Researcher: The target is a TetR family transcriptional regulator from Dokdonella.

Target sequence: MPTKRRASARERILAAAEHVVMEVGAGNLTLDAVAAAAGVSKGGLLYHFANKEALLKGMVDRHMDQEAERVADVHRRLGGAPATYLRAFIEAAVEMSGKDLHSPAASRSFLAAAANFPSLLDRPRREIAEHFDQLRSAGGNFLLAAVVSLALDGLYFSDIFEFSPLTASERDRLTAELLKLADQAAGC

Starting minibinder sequence: SAKAIADYLLTFNISPSIKDLVRDIVSNAEERARDSDDDDDAAAAEELATRILRFILYMVERYGIR

Computed backbone of the complex, before any changes:
């Protein structure tokens, strides 16, 4: 029988760091706490992540990779045409909403940590730019697609900053409307 | 300054979660300023903190209760 494969040391460290962030926030994360949680030595952690900034950036990268993979998976299920990209993006966002590092609390803690480590915003900025390039390449009504994308961002920010004026039912209906507008933007 | 905007924000009737966020933004920017020998790096941290806090203030004034 094949032996059970273990996650790489790097992946174990990042998974442990996620648990630490969920407990104490990104600003209070320490390399010692993460090493202990991952079951690795301090030296073993430092081989993969030279400092706290590098660890936090690795967490952002892992999170962004997971988001991109989810969008790509949904997009493939929809047939993979450029016209279905925005629908795929919205469906993936709904699937990931409120979970793990998508939680409002985790999002707030990373935002606060960015004041110490502004480089934490580098990858998110690139992902936003790539997203809009995908919207331009979809071959439809780019401005309507941009309106839909920005509205979705507004819903996300309203949760993070606790200012949403919508009931749960209104939020669900708005998300359904955004999906319809995404199809309209694409010419579907 | 970031601290001045944060002090003003803390006078609003906002949730403990948002008060914690406001305090954490200032604490992180102050930590960067203390840890950096580079005046440009410290200034960039202060500017980012200020932008985030001004955005929060806009949202609180628009939707919050004084």

Modeller: Every structure and binding change here is computed by a model, not measured.

Researcher: Explain what I18Y+D24F+N28T does to the minibinder's predicted binding.

Modeller: It severely impairs predicted binding, leaving no reliable pose. In the binder's second helix, I18 rests against the target's F161 and E162, D24 grazes target A112, and N28 hydrogen-bonds to the A112 backbone. The new rings may crowd the interface, and threonine may be too short for that bond, but the three effects can't be separated.

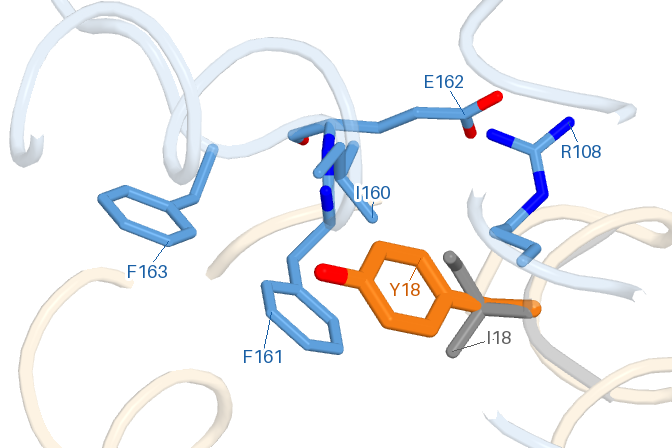
I18Y laid onto the earlier pose near target F161 and E162, with the old side chain gray, the new one orange and target residues blue. The close-ups each come from a single predicted structure, whose polar contacts are dashed; some don't hold up in repeat predictions, and the text doesn't count them.

Researcher: What verdict would you give I18L+A49M?

Modeller: Unfavourable; predicted binding drops sharply, and the model can't place the binder confidently. Leucine keeps I18's greasy character but branches differently. A49, in the binder's third helix, only brushes target A115, and methionine may need more room than exists there. Either change could be responsible.

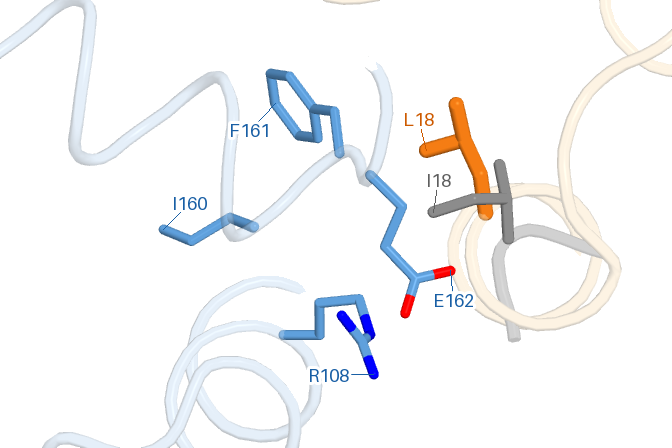
I18L beside target R108, I160, F161 and E162.

Researcher: If A45F+I52N were made, would predicted binding suffer?

Modeller: Yes, it would suffer badly, with no dependable pose. Both sit in the binder's third helix, where A45 lightly touches target A115 and I52 lies against target L111. A ring may not fit at 45, while asparagine at 52 puts a polar amide against a hydrophobic partner.

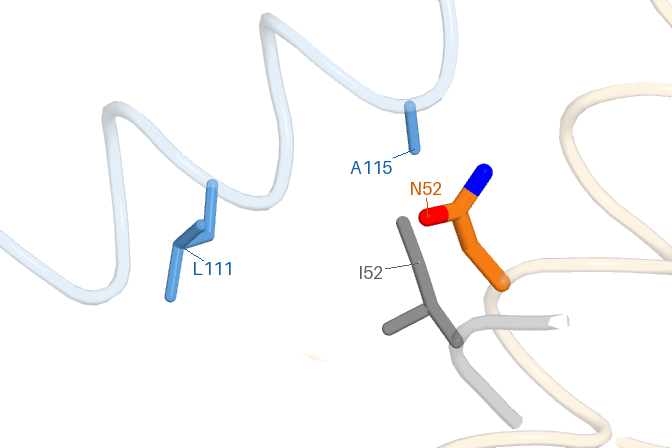
I52N beside target L111 and A115.

Researcher: If the binder carried A45V+I52V+Y63H, would its modelled binding get stronger?

Modeller: No, it is predicted to weaken greatly, again without a convincing pose. Valine adds branching at 45 and removes a carbon from the binder's contact with target L111 at 52. Histidine offers a smaller, more polar ring where binder Y63 meets target F163. Modest changes may add up, or one may dominate.

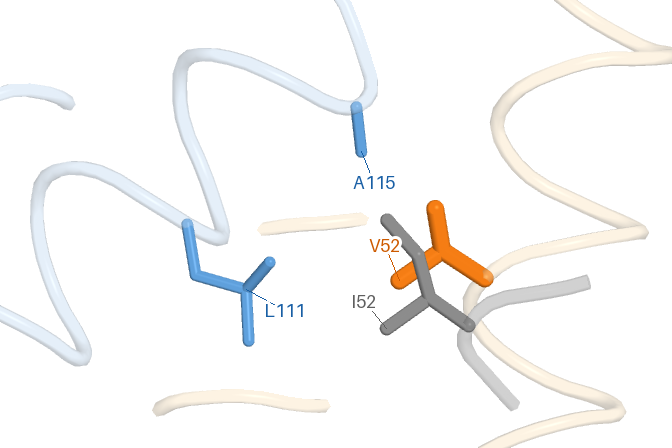
I52V beside target L111 and A115.

Researcher: Is the A45S variant predicted to bind worse than the starting design?

Modeller: No, it's predicted to bind better and becomes the current lead. Where alanine only skims target A115, serine hydrogen-bonds to that residue's backbone. The hydroxyl adds a polar contact with very little bulk, which probably outweighs binder E31 no longer packing against target N116.

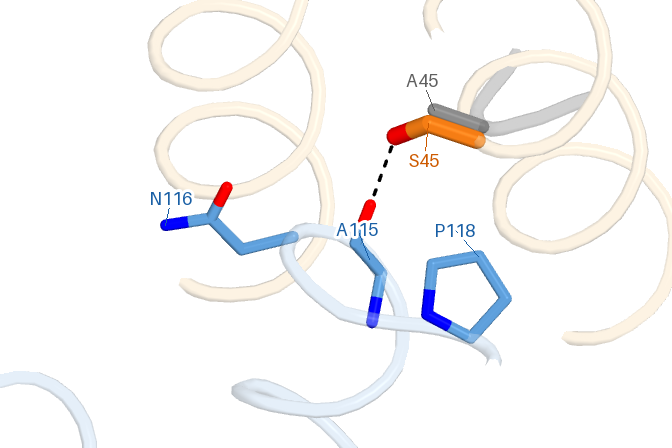
A45S beside target A115, N116 and P118.

Researcher: What would you expect if S17K were applied to the current lead?

Modeller: Expect much weaker binding. S17, in the binder's second helix, hardly reaches target R108 and E162. Lysine lies against both, forming a salt bridge with E162 but bringing its positive charge close to R108's. Elsewhere, binder S45 gains contact with target P118 and binder N28 loses its packing on target A112. Repulsion or that shift might contribute, though neither is established as the cause.

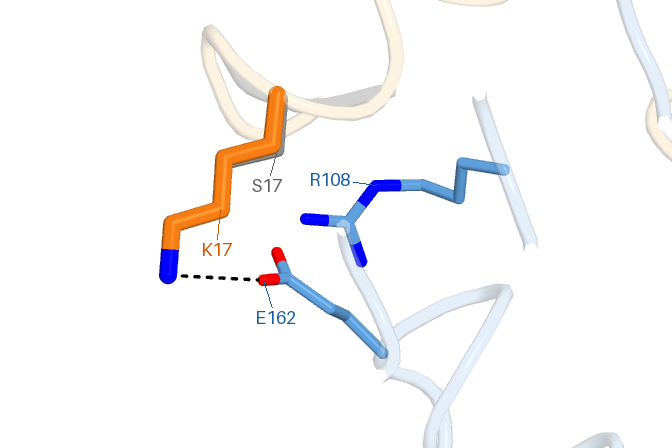
S17K beside target R108 and E162.

Researcher: Explain what V26A does to predicted binding.

Modeller: It greatly impairs predicted binding. Neither valine nor alanine at this second-helix position keeps steady contact with the target, yet binder N28 again loses its packing on target A112. The effect is presumably indirect, perhaps through the way the binder's helices support each other.

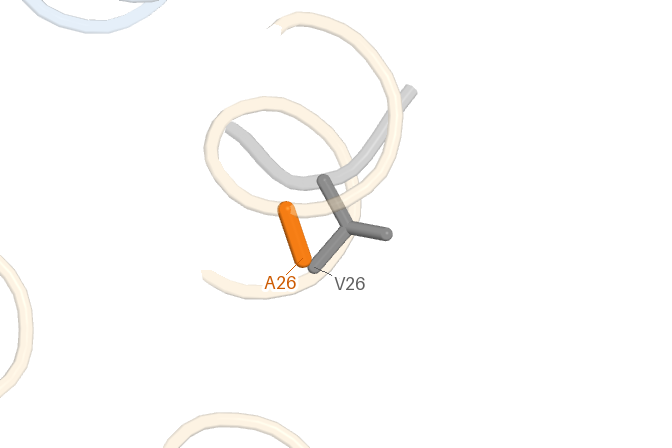
V26A, with no target residue close enough to be drawn.

Researcher: What's your verdict on R32Y?

Modeller: Unfavourable; predicted binding falls steeply and no trustworthy pose remains. In the binder's second helix, R32 forms a salt bridge with target E53, hydrogen-bonds to the backbone of target N116 and lies along N116 and F117. Tyrosine has neither the charge nor the flexible reach, so it probably can't reproduce that network.

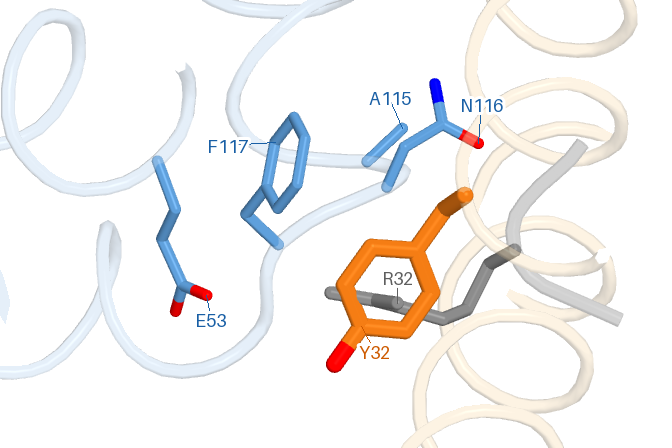
R32Y beside target E53, A115, N116 and F117.

Researcher: Would predicted binding suffer with I18M+D24E+N28G?

Modeller: Yes, it would suffer. On the binder, M18 keeps isoleucine's contacts with target F161 and E162, and E24 remains at the fringe of target A112. G28 loses the hydrogen bond to A112 and only grazes target A115 and N116. Glycine also tends to destabilise helices, making it the likeliest culprit, although it isn't isolated.

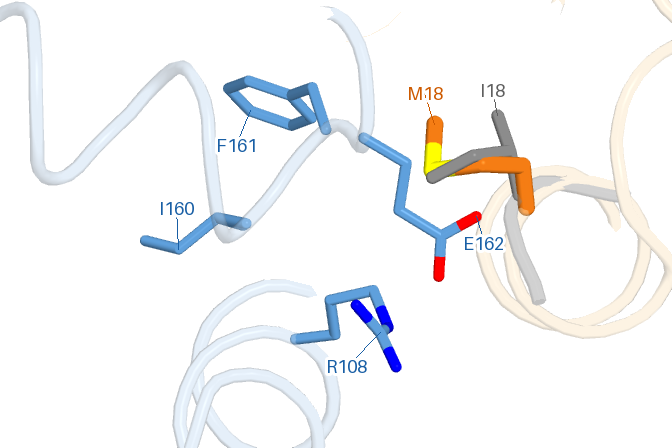
I18M beside target R108, I160, F161 and E162.

Researcher: Would D24R+I25L make modelled binding stronger?

Modeller: No, it is predicted to weaken instead. The binder's R24 only brushes the target's A112 and the target's own N28, so reversing the charge finds no firm partner. Binder L25 rests on A112 as isoleucine does, but the binder's N28 stops packing there. The local fit may be disturbed by either change.

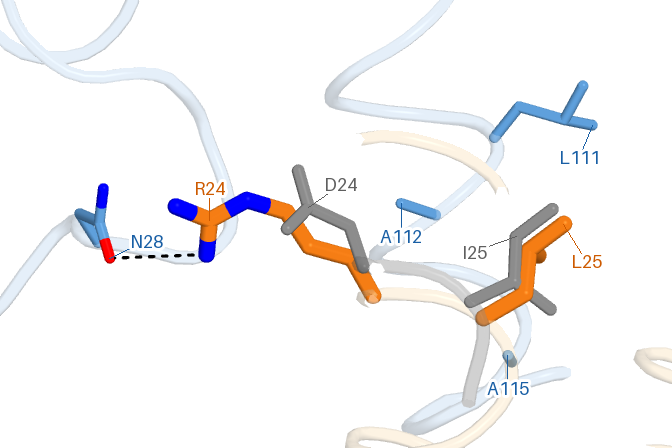
I25L and D24R beside target N28, L111, A112 and A115.

Researcher: Is E31T+I56V+Y63F worse than the current lead?

Modeller: Yes, its predicted binding is worse. Threonine gives up binder E31's hydrogen bond to target N116. In the binder's third helix, V56 still meets target F161 and F63 still meets target F163, each with one heavy atom fewer. The lost bond or looser packing could matter, but the contacts don't settle which.

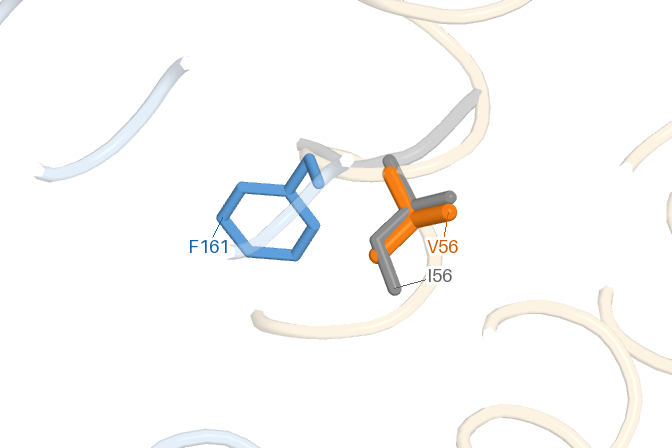
I56V beside target F161.

Researcher: What would you expect from S15D+L21Q+L48N?

Modeller: Expect far weaker binding, with no credible pose. S15, in a binder loop, hydrogen-bonds to target E162, so aspartate would set acid against acid. Binder L21 contacts target R108, A112 and F161, while binder L48 sits against target A114, P118 and L121. Polar amides seem poorly suited to those largely hydrophobic surfaces, so all three changes are suspect.

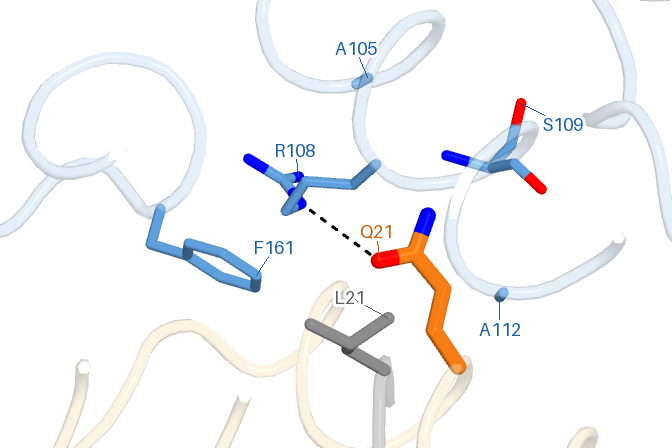
L21Q beside target A105, R108, S109, A112 and F161.

Researcher: Explain what A49L does to predicted binding.

Modeller: It impairs predicted binding drastically, and the pose becomes uncertain. This change stands alone, and the earlier variant with methionine here fares similarly. The binder's light contact with target A115 probably marks a tight spot that only a small side chain fits.

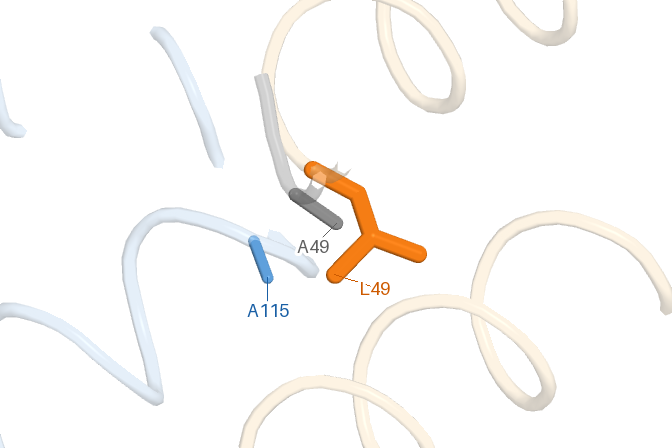
A49L beside target A115.

Researcher: What verdict would you give S17K+E31Q+V60A?

Modeller: Favourable; predicted binding goes up, and this becomes the current lead. Binder K17 again forms a salt bridge with target E162 while lying against the like-charged R108. Binder Q31 loses the hydrogen bond to target N116, but binder R32 gains one. In the binder's third helix, A60 reaches target F163, which valine doesn't steadily touch. Binder I14 also picks up F163, and binder F55 picks up target F157.

Since S17K alone is predicted to do much harm, its effect may depend on its companions. A smaller residue at 60 might let the binder settle closer, but no single change can take the credit.

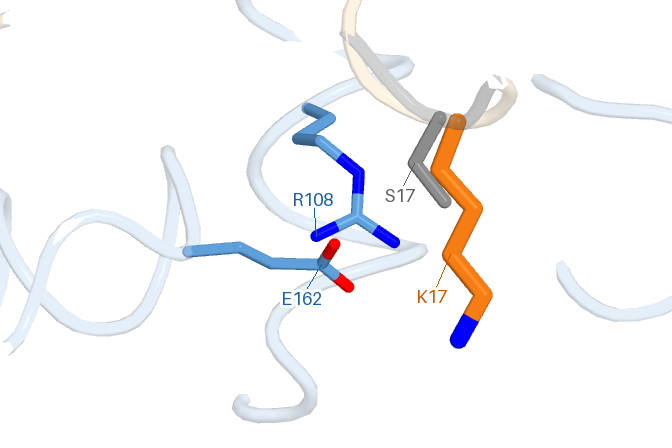
S17K beside target R108 and E162.

Researcher: If A44E were made, would predicted binding suffer?

Modeller: No, it would hold roughly steady, and the current lead stays. Glutamate in the binder's third helix packs against target P118, which alanine only skims, but proline offers its charge no partner. Binder M59 meanwhile loses contact with target S158 and F161, so gains and losses may cancel.

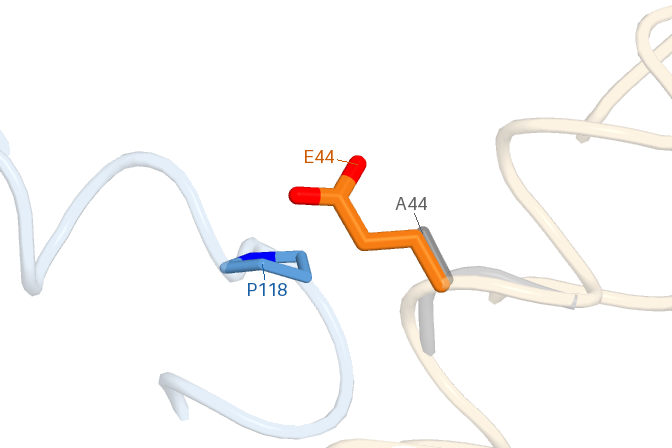
A44E beside target P118.

Researcher: If the binder carried R32N+S45P+A60I, would modelled binding get stronger?

Modeller: No, it is predicted to weaken enormously, without a reliable pose. Asparagine is probably too short for binder R32's contacts with target N116 and F117. Proline removes the hydroxyl that bonds to target A115 and may distort the binder's third helix. Isoleucine adds bulk where binder A60 meets target F163. Any of these could contribute.

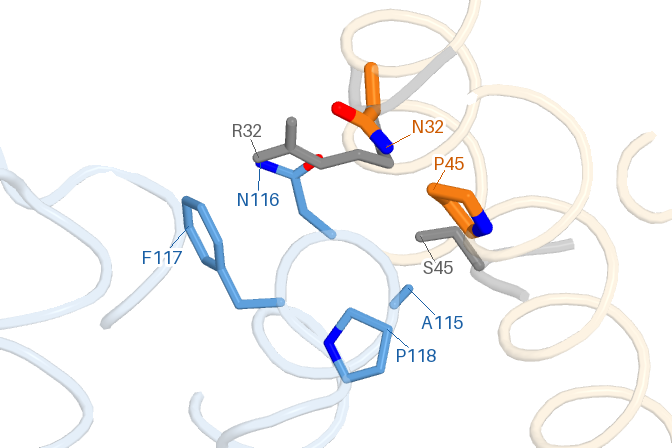
R32N and S45P beside target A115, N116, F117 and P118.

Researcher: Is I18L+R32F worse than the current lead?

Modeller: Yes, far worse in the prediction. Binder L18 keeps target F161 and trades E162 for F163, while binder K17 gains packing on E162. Binder F32 still touches target N116 but loses both hydrogen bonds and the F117 contact. Binder N28 also stops packing on target A112 and A115, and binder I56 leaves F163. Losing arginine fits the R32Y result, though I18L may share the blame.

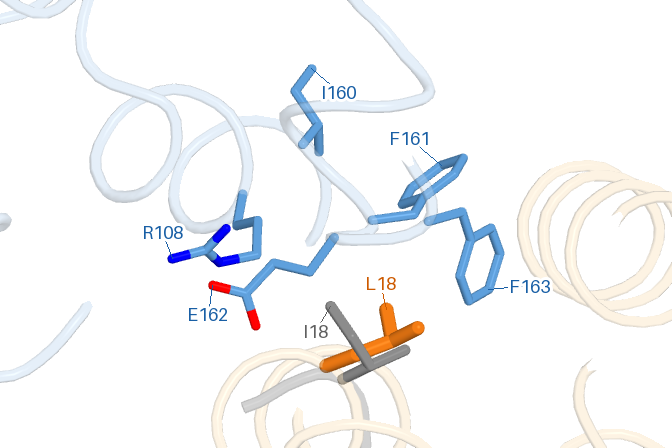
I18L beside target R108, I160, F161, E162 and F163.

Researcher: What would you expect if Y8E+M59E were applied?

Modeller: Expect stronger binding, making this the current lead. Position 8, in the binder's first helix, has no steady target contact before or after. In its third helix, M59 touches target F157, S158, F161 and F163, and glutamate keeps only the last two. Binder Y63 gains target S158, while binder I18 loses target E162. These contacts don't explain the gain, and neither change is isolated.

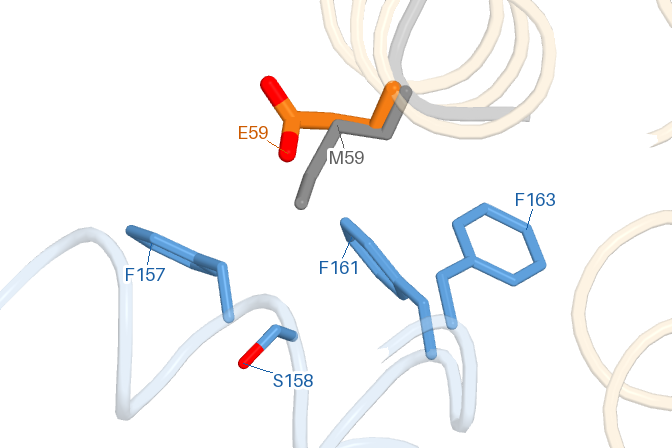
M59E beside target F157, S158, F161 and F163.

Researcher: Which design comes out best overall?

Modeller: That one, carrying Y8E+S17K+E31Q+A45S+M59E+V60A. It is predicted to bind far better than the start, with a confidently modelled interface.

Final sequence: SAKAIADELLTFNISPKIKDLVRDIVSNAEQRARDSDDDDDAAASEELATRILRFILYEAERYGIR

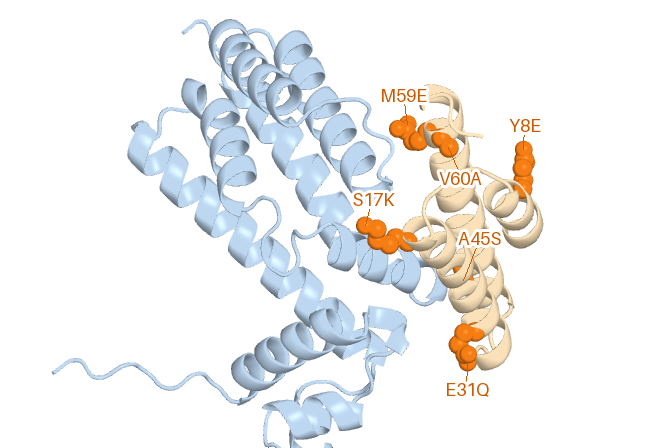
The final complex, with the target pale blue, the binder pale orange and side chains that differ from the start as orange spheres.

Researcher: What does this target want from a binder?

Modeller: The predictions favor hydrophobic packing supported by well-placed polar contacts. The binder's I18, L21, F55 and I56 gather around target F161, and its I14, I56, E59, A60, Y63 and I65 around F163. Binder I25, L48 and I52 cover target A112, the P118 and L121 patch, and L111 respectively. Most evidence for keeping these comes from contacts and combined changes.

For polar contacts, they favor binder N28, R32 and S45, which bond to the target backbone at A112, N116 and A115, and binder S15 facing target E162. Arginine at 32 and serine at 45 have single-change support. Lysine at 17 also pairs with E162, but appears in an improvement only alongside E31Q+V60A.

The predictions argue against bulk at binder position 49, aromatic rings at 32 and trimming V26 to alanine, even though it lies off the interface. Less certainly, they disfavor larger nonpolar residues at 45, replacing I18 or N28, and polar side chains at 21, 48 and 52.